# Side-chain replacements in a minibinder against a bacterial thioesterase superfamily protein

The target is a bacterial thioesterase superfamily protein.

Target sequence: MKTESERFEIRIEVQSADIDMQNHVNNVVYLQWVQDVATAHWSAIAPQEDQEKLVWVVRRHEIDYKRPALRDDTILARTWIGKASRFAFDRHTEIVRALDGKTLAVARTVWCPVDRNSGRPTEVSHEIRSLFSVIE

Starting binder sequence: RGWTVEEYAIVKRKKNDKGKKMVDLKLKFKKKGAKPKTVEVTMSKKQFKKMRKVNPDKPYTDLDNQ

The predicted pose of the binder on its target:
């Protein structure tokens, strides 16, 4: 397990709109949760000036669905940054059911930092890398 | 502009299963042109200190310190 100092977690309540015809949460919704926790993490920790300069673009999602999320479940989405290069940041996410602690899905998302004005990939500062505890 | 912390509440200070100090929070995020949204967050005490440094003048309520 990665160090606990790197983990950021949000609590999500399953909505009726998330439920498919099989009475399970639609698998696309899991990716929405992956993006929700990433967005919350960035918004909480990144300095405002960096939030204005940078846009994060997803290059790849990899997700393994372990167990169905159900109506009335409370979801814990936990995330941290793993390996990072100049233009590729691995974000890991675990989707967990709060009631029983069971893992519902695990994901790896590759994010690319882009300068908002130029639209080109850009490097992030050492300060930002340190705030998010990236692995070089 | 992106989402920024407008205010927050400290809900509970706790330790996880490994004895690490954690903080449960409610963060209210604001973005120009969008409705504010409140997110229930758990983070380490170390991350919480970083969040406060980045958001130094934001109002907060300490619900755990009655």

All structures and outcomes here come from computational prediction, and none has been checked by experiment.

## Step 1: Q47L

Binder Gln47, in the helix, hydrogen bonds to target His41 and the backbone of target Arg7. Replacing it with leucine is favored by the calculation, and this variant becomes the reference, the best design so far. Leu47 rests against target Ile45, while binder Ser44 gains contact with target Ser5, including a hydrogen bond to its backbone. Nonpolar packing seems to suit this site better than the two polar links.

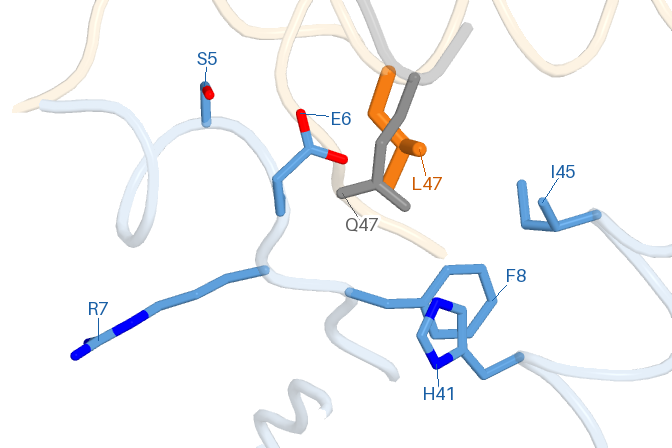
Q47L near target Arg7, His41 and Ile45, with the old side chain gray, the new one orange and target residues blue. Here and below, any dashes link polar atoms that lie close in one sampled model; the description keeps to bonds found in a majority of the models.

## Step 2: V54P

Further along the helix, binder Val54 touches target Pro47 and Leu131. Proline here is predicted to weaken binding, so valine stays. Pro54 has no stable partner, and the backbone hydrogen bond from binder Trp3 to target Ser43 disappears. Proline lacks an amide hydrogen and probably disturbs the helix, a cost that new polar links to target Glu6 do not offset.

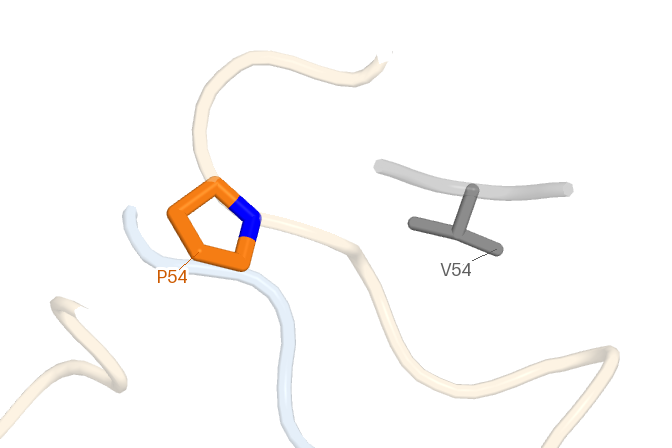
V54P, with the old binder overlaid on the new pose and no target residue near enough to draw.

## Step 3: E40M

Binder Glu40, on the third strand, pairs backbone to backbone with target Arg11, lies against it and forms a salt bridge with it. Methionine is about equal by the score and is not kept. It loses the salt bridge but preserves the rest, suggesting that the charge pair adds little to the strand pairing.

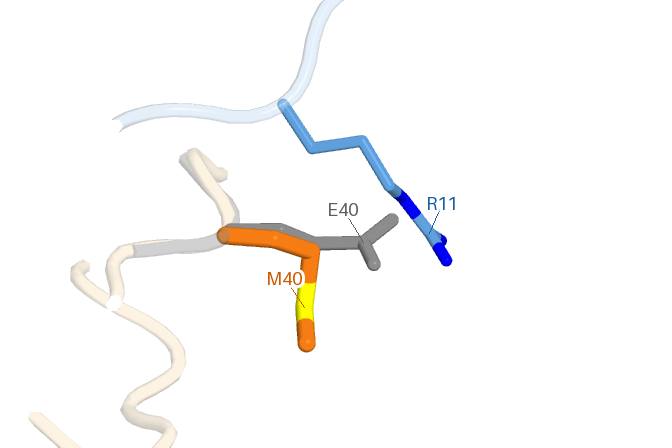
E40M beside target Arg11.

## Step 4: V5S

On the first strand, binder Val5 only grazes target Ser43 and Ala44. The calculation disfavors serine, and the reference stands. Ser5 makes the same faint contacts, so these do not explain the result. Valine's preference for strands may help support the binder's sheet.

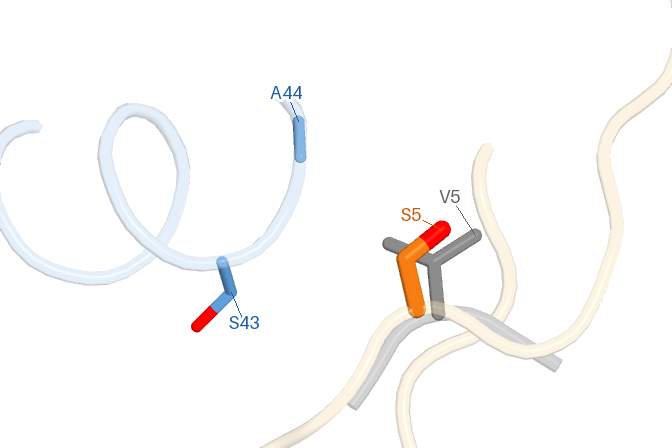
V5S near target Ser43 and Ala44.

## Step 5: L47H

Binder Leu47 sits against target Ile45. The histidine variant is inferior by the score and is dropped. His47 reaches target Glu6, His41 and Ile45 and hydrogen bonds to the backbone of target Leu131, but binder Ser44 loses its hold on target Ser5. Partly burying a polar ring may cost more than the extra contacts return.

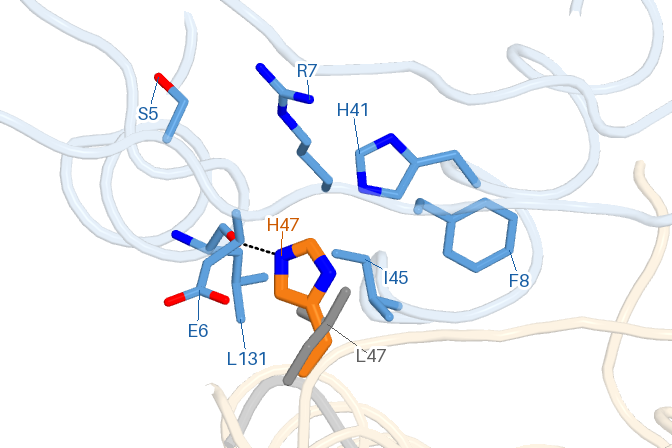
L47H among target Glu6, His41, Ile45 and Leu131.

## Step 6: M51I

Met51, in the binder helix, covers target Ala44 and Ile45. Isoleucine is predicted to weaken binding greatly, so methionine remains. Ile51 retains only target Ile45, and binder Thr42 and Ser44 lose contacts with target Glu9 and Ser5, although polar links appear elsewhere. A shorter, branched side chain probably cannot span the patch as flexible methionine does, and the binder may shift in response.

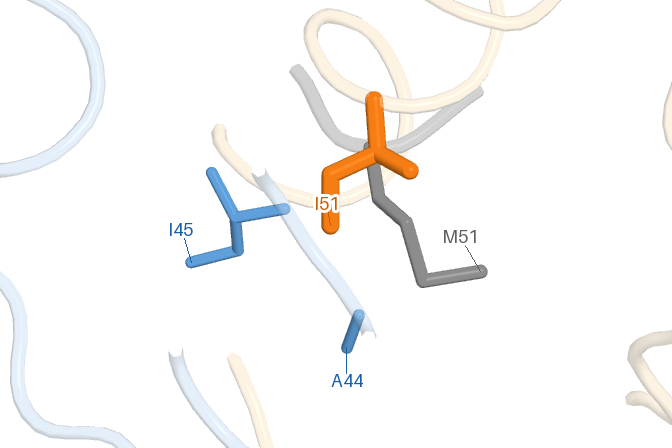
M51I beside target Ala44 and Ile45.

## Step 7: V54L

This replacement enlarges binder Val54, which meets target Pro47 and Leu131. It is disfavored by the calculation and set aside. Leu54 touches the same two residues, so the contacts offer no clear cause, though space at this part of the helix may be limited.

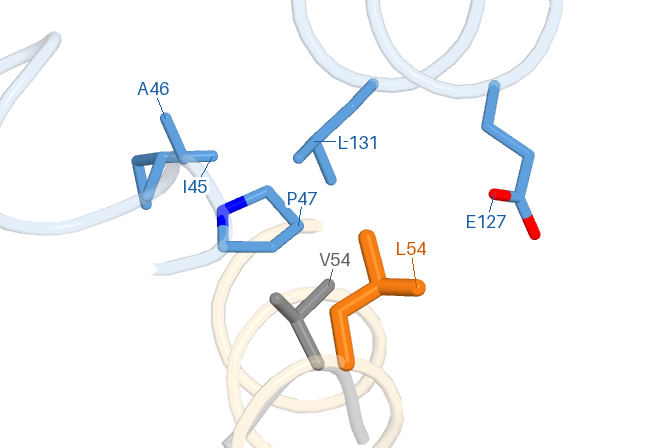
V54L near target Ile45, Pro47 and Leu131.

## Step 8: L47F

An aromatic ring replaces binder Leu47, the neighbor of target Ile45. By the score this variant is far inferior, and leucine is retained. The prediction cannot place the binder reliably, leaving no contacts to interpret. The rigid ring may simply be too large for the site.

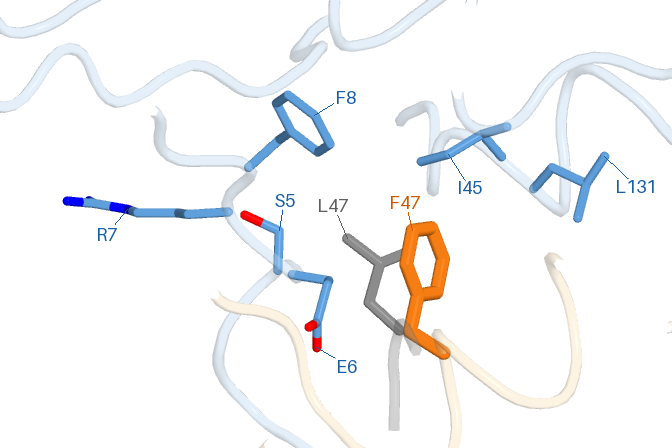
L47F with target Phe8, Ile45 and Leu131.

## Step 9: R1S

Arg1, in the loop at the binder's N terminus, lightly brushes target Gln35 and Thr39. Serine is predicted to strengthen binding, and R1S joins Q47L in the reference. Ser1 is only marginally in touch with target Thr39 and Ser43, which explains little. Removing a long, charged side chain without a firm partner may be the benefit.

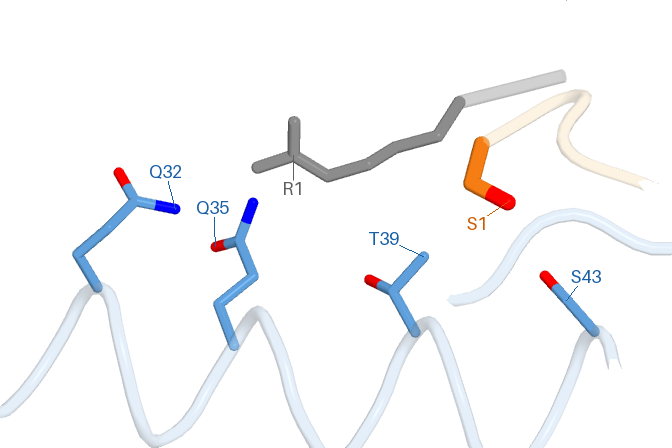
R1S near target Gln35, Thr39 and Ser43.

## Step 10: V41H

Binder Val41, on the third strand, leans on target Phe8. The calculation strongly disfavors histidine, which is discarded. No trustworthy binding arrangement emerges. A bulky polar ring could plausibly obstruct the backbone pairing on either side of this position.

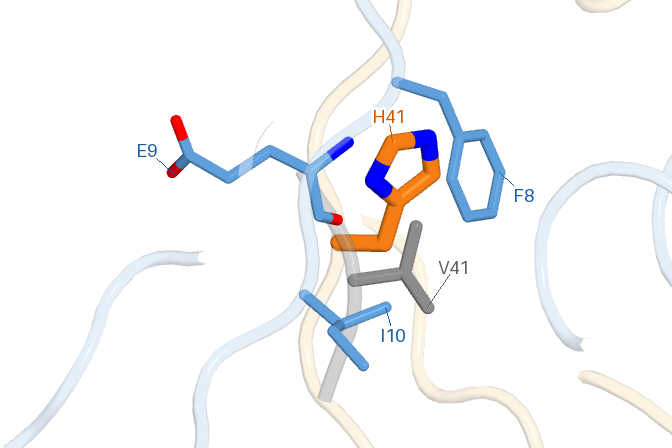
V41H facing target Phe8, Glu9 and Ile10.

## Step 11: V41S

The same binder valine, next to target Phe8, now becomes serine. Predicted binding is essentially unchanged, and Val41 stays. Ser41 hydrogen bonds to the backbone of target Glu9, while binder Lys20 and Ser44 trade contacts with target Ser5 for links to target Glu6. The new bonds may balance the lost packing. Taken with histidine, this suggests that size matters more here than polarity.

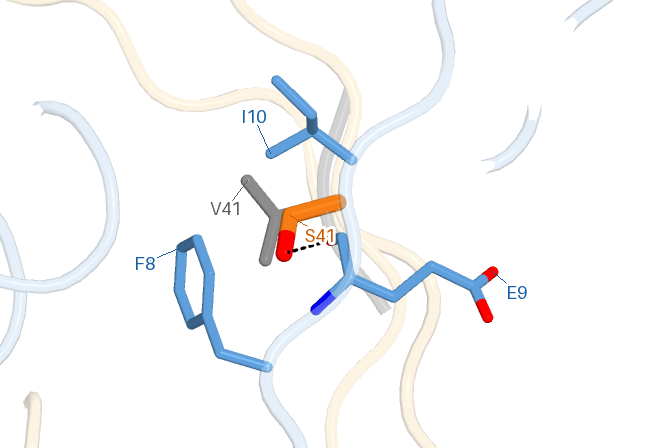
V41S alongside target Phe8, Glu9 and Ile10.

## Step 12: V39L

Earlier on that strand, binder Val39 contacts target Ile10. Leucine comes out level by the score and is not adopted. Leu39 merely skims target Ile10 and Ala40, so close packing at this spot appears dispensable.

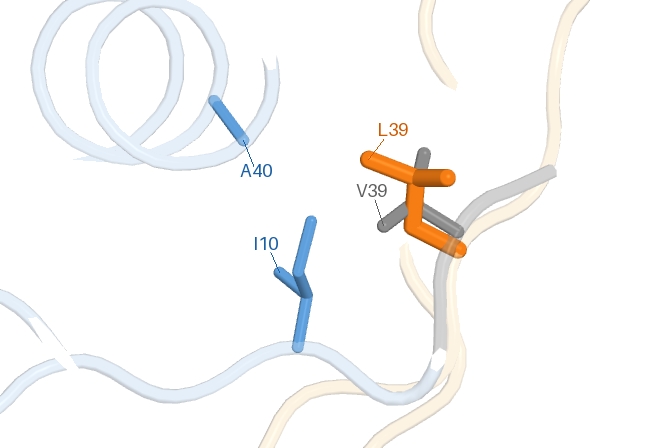
V39L near target Ile10 and Ala40.

## Step 13: N55F

Binder Asn55, in the loop after the helix, hydrogen bonds to the backbone of target Ala44. The calculation is indifferent to phenylalanine, leaving the reference as it is. Phe55 settles on target Ile45, but binder Phe29 and Met51 lose target Ala44, and binder Leu47 loses target Phe8. The added packing seems to come at the expense of existing contacts.

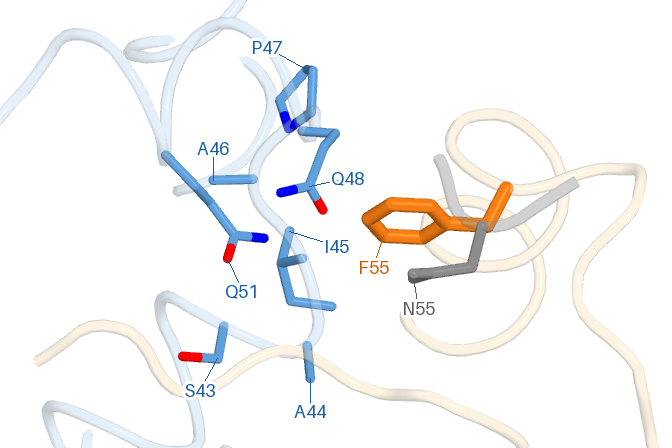
N55F beside target Ala44, Ile45 and Gln48.

## Step 14: K20H

On the second strand, binder Lys20 lies against target Ser5. Histidine makes no appreciable difference to predicted binding and is not carried forward. His20 has only glancing contact with target Glu4 and Ser5, while binder Lys50 gains a hydrogen bond to target Ser133. These small changes may cancel.

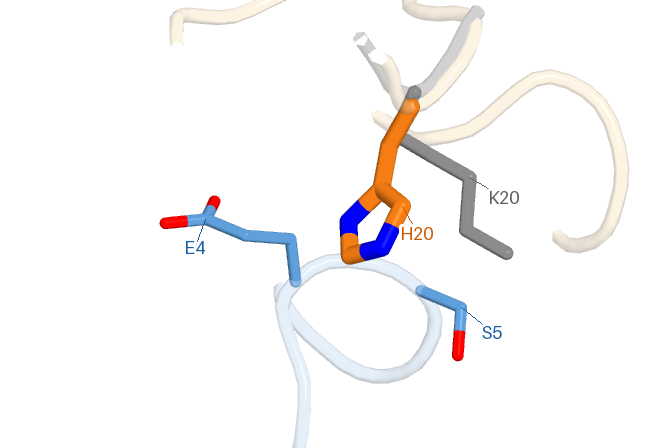
K20H near target Glu4 and Ser5.

## Step 15: T4Q

Binder Thr4, on the first strand, touches target Gln48. The glutamine variant is comparable by the score, so threonine stays. Gln4 keeps that contact and adds a hydrogen bond to the same residue. Such a bond may gain little when both amides could bond to water instead.

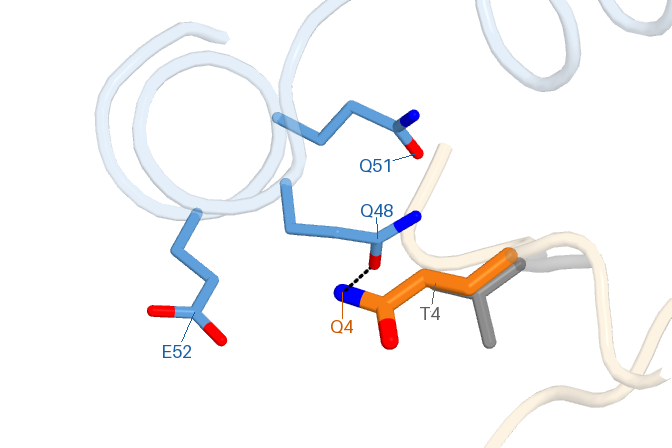
T4Q with target Gln48, Gln51 and Glu52.

## Step 16: N16Y

Asn16, also on the binder's first strand, just reaches target Glu4. Tyrosine is disfavored by the calculation and is not kept. Tyr16 finds no lasting contact. Binder Leu27 gains target Ala44, but binder Phe29, Ser44 and Val54 lose packing with target Ala44, Ser5 and Ile45, respectively. The effect is probably indirect, through a change in how the binder sits.

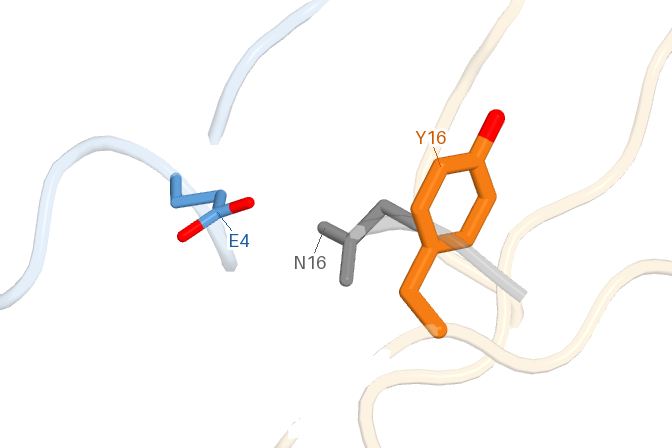
N16Y near target Glu4.

## Step 17: V54S

In the current reference, binder Val54 contacts target Ile45, Pro47 and Leu131. Serine is superior by the score and enters the reference. Ser54 hydrogen bonds to the backbone of target Ile45, and binder Lys50 gains a salt bridge with target Glu6. Since proline and leucine both fare worse than valine, a small side chain that can bond to the target backbone seems more useful here than nonpolar bulk.

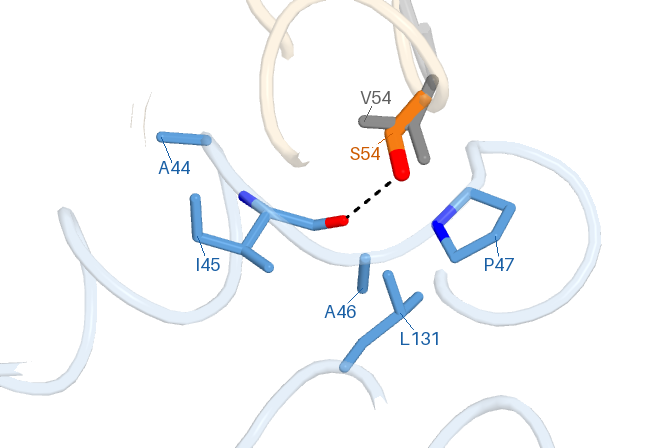
V54S beside target Ile45, Pro47 and Leu131.

## Step 18: F29L

Binder Phe29, on the second strand, spreads over target Ala40, Ser43 and Ala44 in a helix. Leucine leaves predicted binding about the same, and phenylalanine remains. Leu29 scarcely reaches target Ala40 and Ser43. Binder Ser1 loses a hydrogen bond to target Ser43, and binder Lys46 and Lys50 lose salt bridges to target Glu6. New packing of binder Trp3 against target Thr39 may compensate.

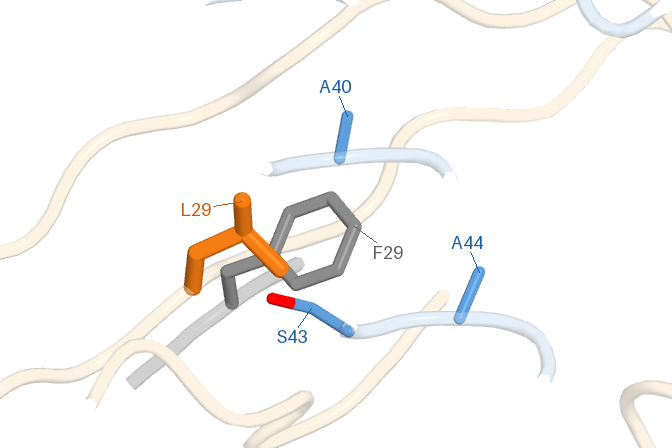
F29L facing target Ala40, Ser43 and Ala44.

## The best design and what the target wants

The best design carries R1S, Q47L and V54S. It is far superior to the start by the score, and its interface is predicted with confidence.

Final sequence: SGWTVEEYAIVKRKKNDKGKKMVDLKLKFKKKGAKPKTVEVTMSKKLFKKMRKSNPDKPYTDLDNQ

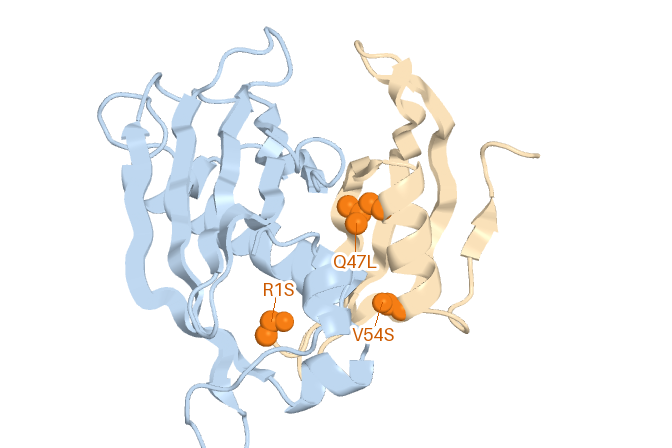
The final complex, with the target pale blue, the binder pale orange and the side chains from R1S, Q47L and V54S as orange spheres.

The predictions favor a binder helix that fits closely over target Phe8, Ala44 and Ile45. Binder position 47 does best with aliphatic leucine, ahead of glutamine, histidine and phenylalanine, and position 51 with long, unbranched methionine. Serine is preferred at 54, where it bonds to the target backbone, and also at the N terminus.

The other main feature of the modelled interface is strand pairing, from binder Glu40 and Thr42 to target Arg11 and Glu9. Between them, position 41 should stay small, with either valine or serine acceptable. The calculation also favors keeping binder Val5 and Asn16 despite their light contacts, and it tolerates the replacements tried at 4, 20, 29, 39, 40 and 55.

The predictions argue most strongly against phenylalanine at binder position 47, histidine at 41 and isoleucine at 51, and also against proline or leucine at 54. On this surface, a side chain's fit appears to count for more than how many contacts it makes.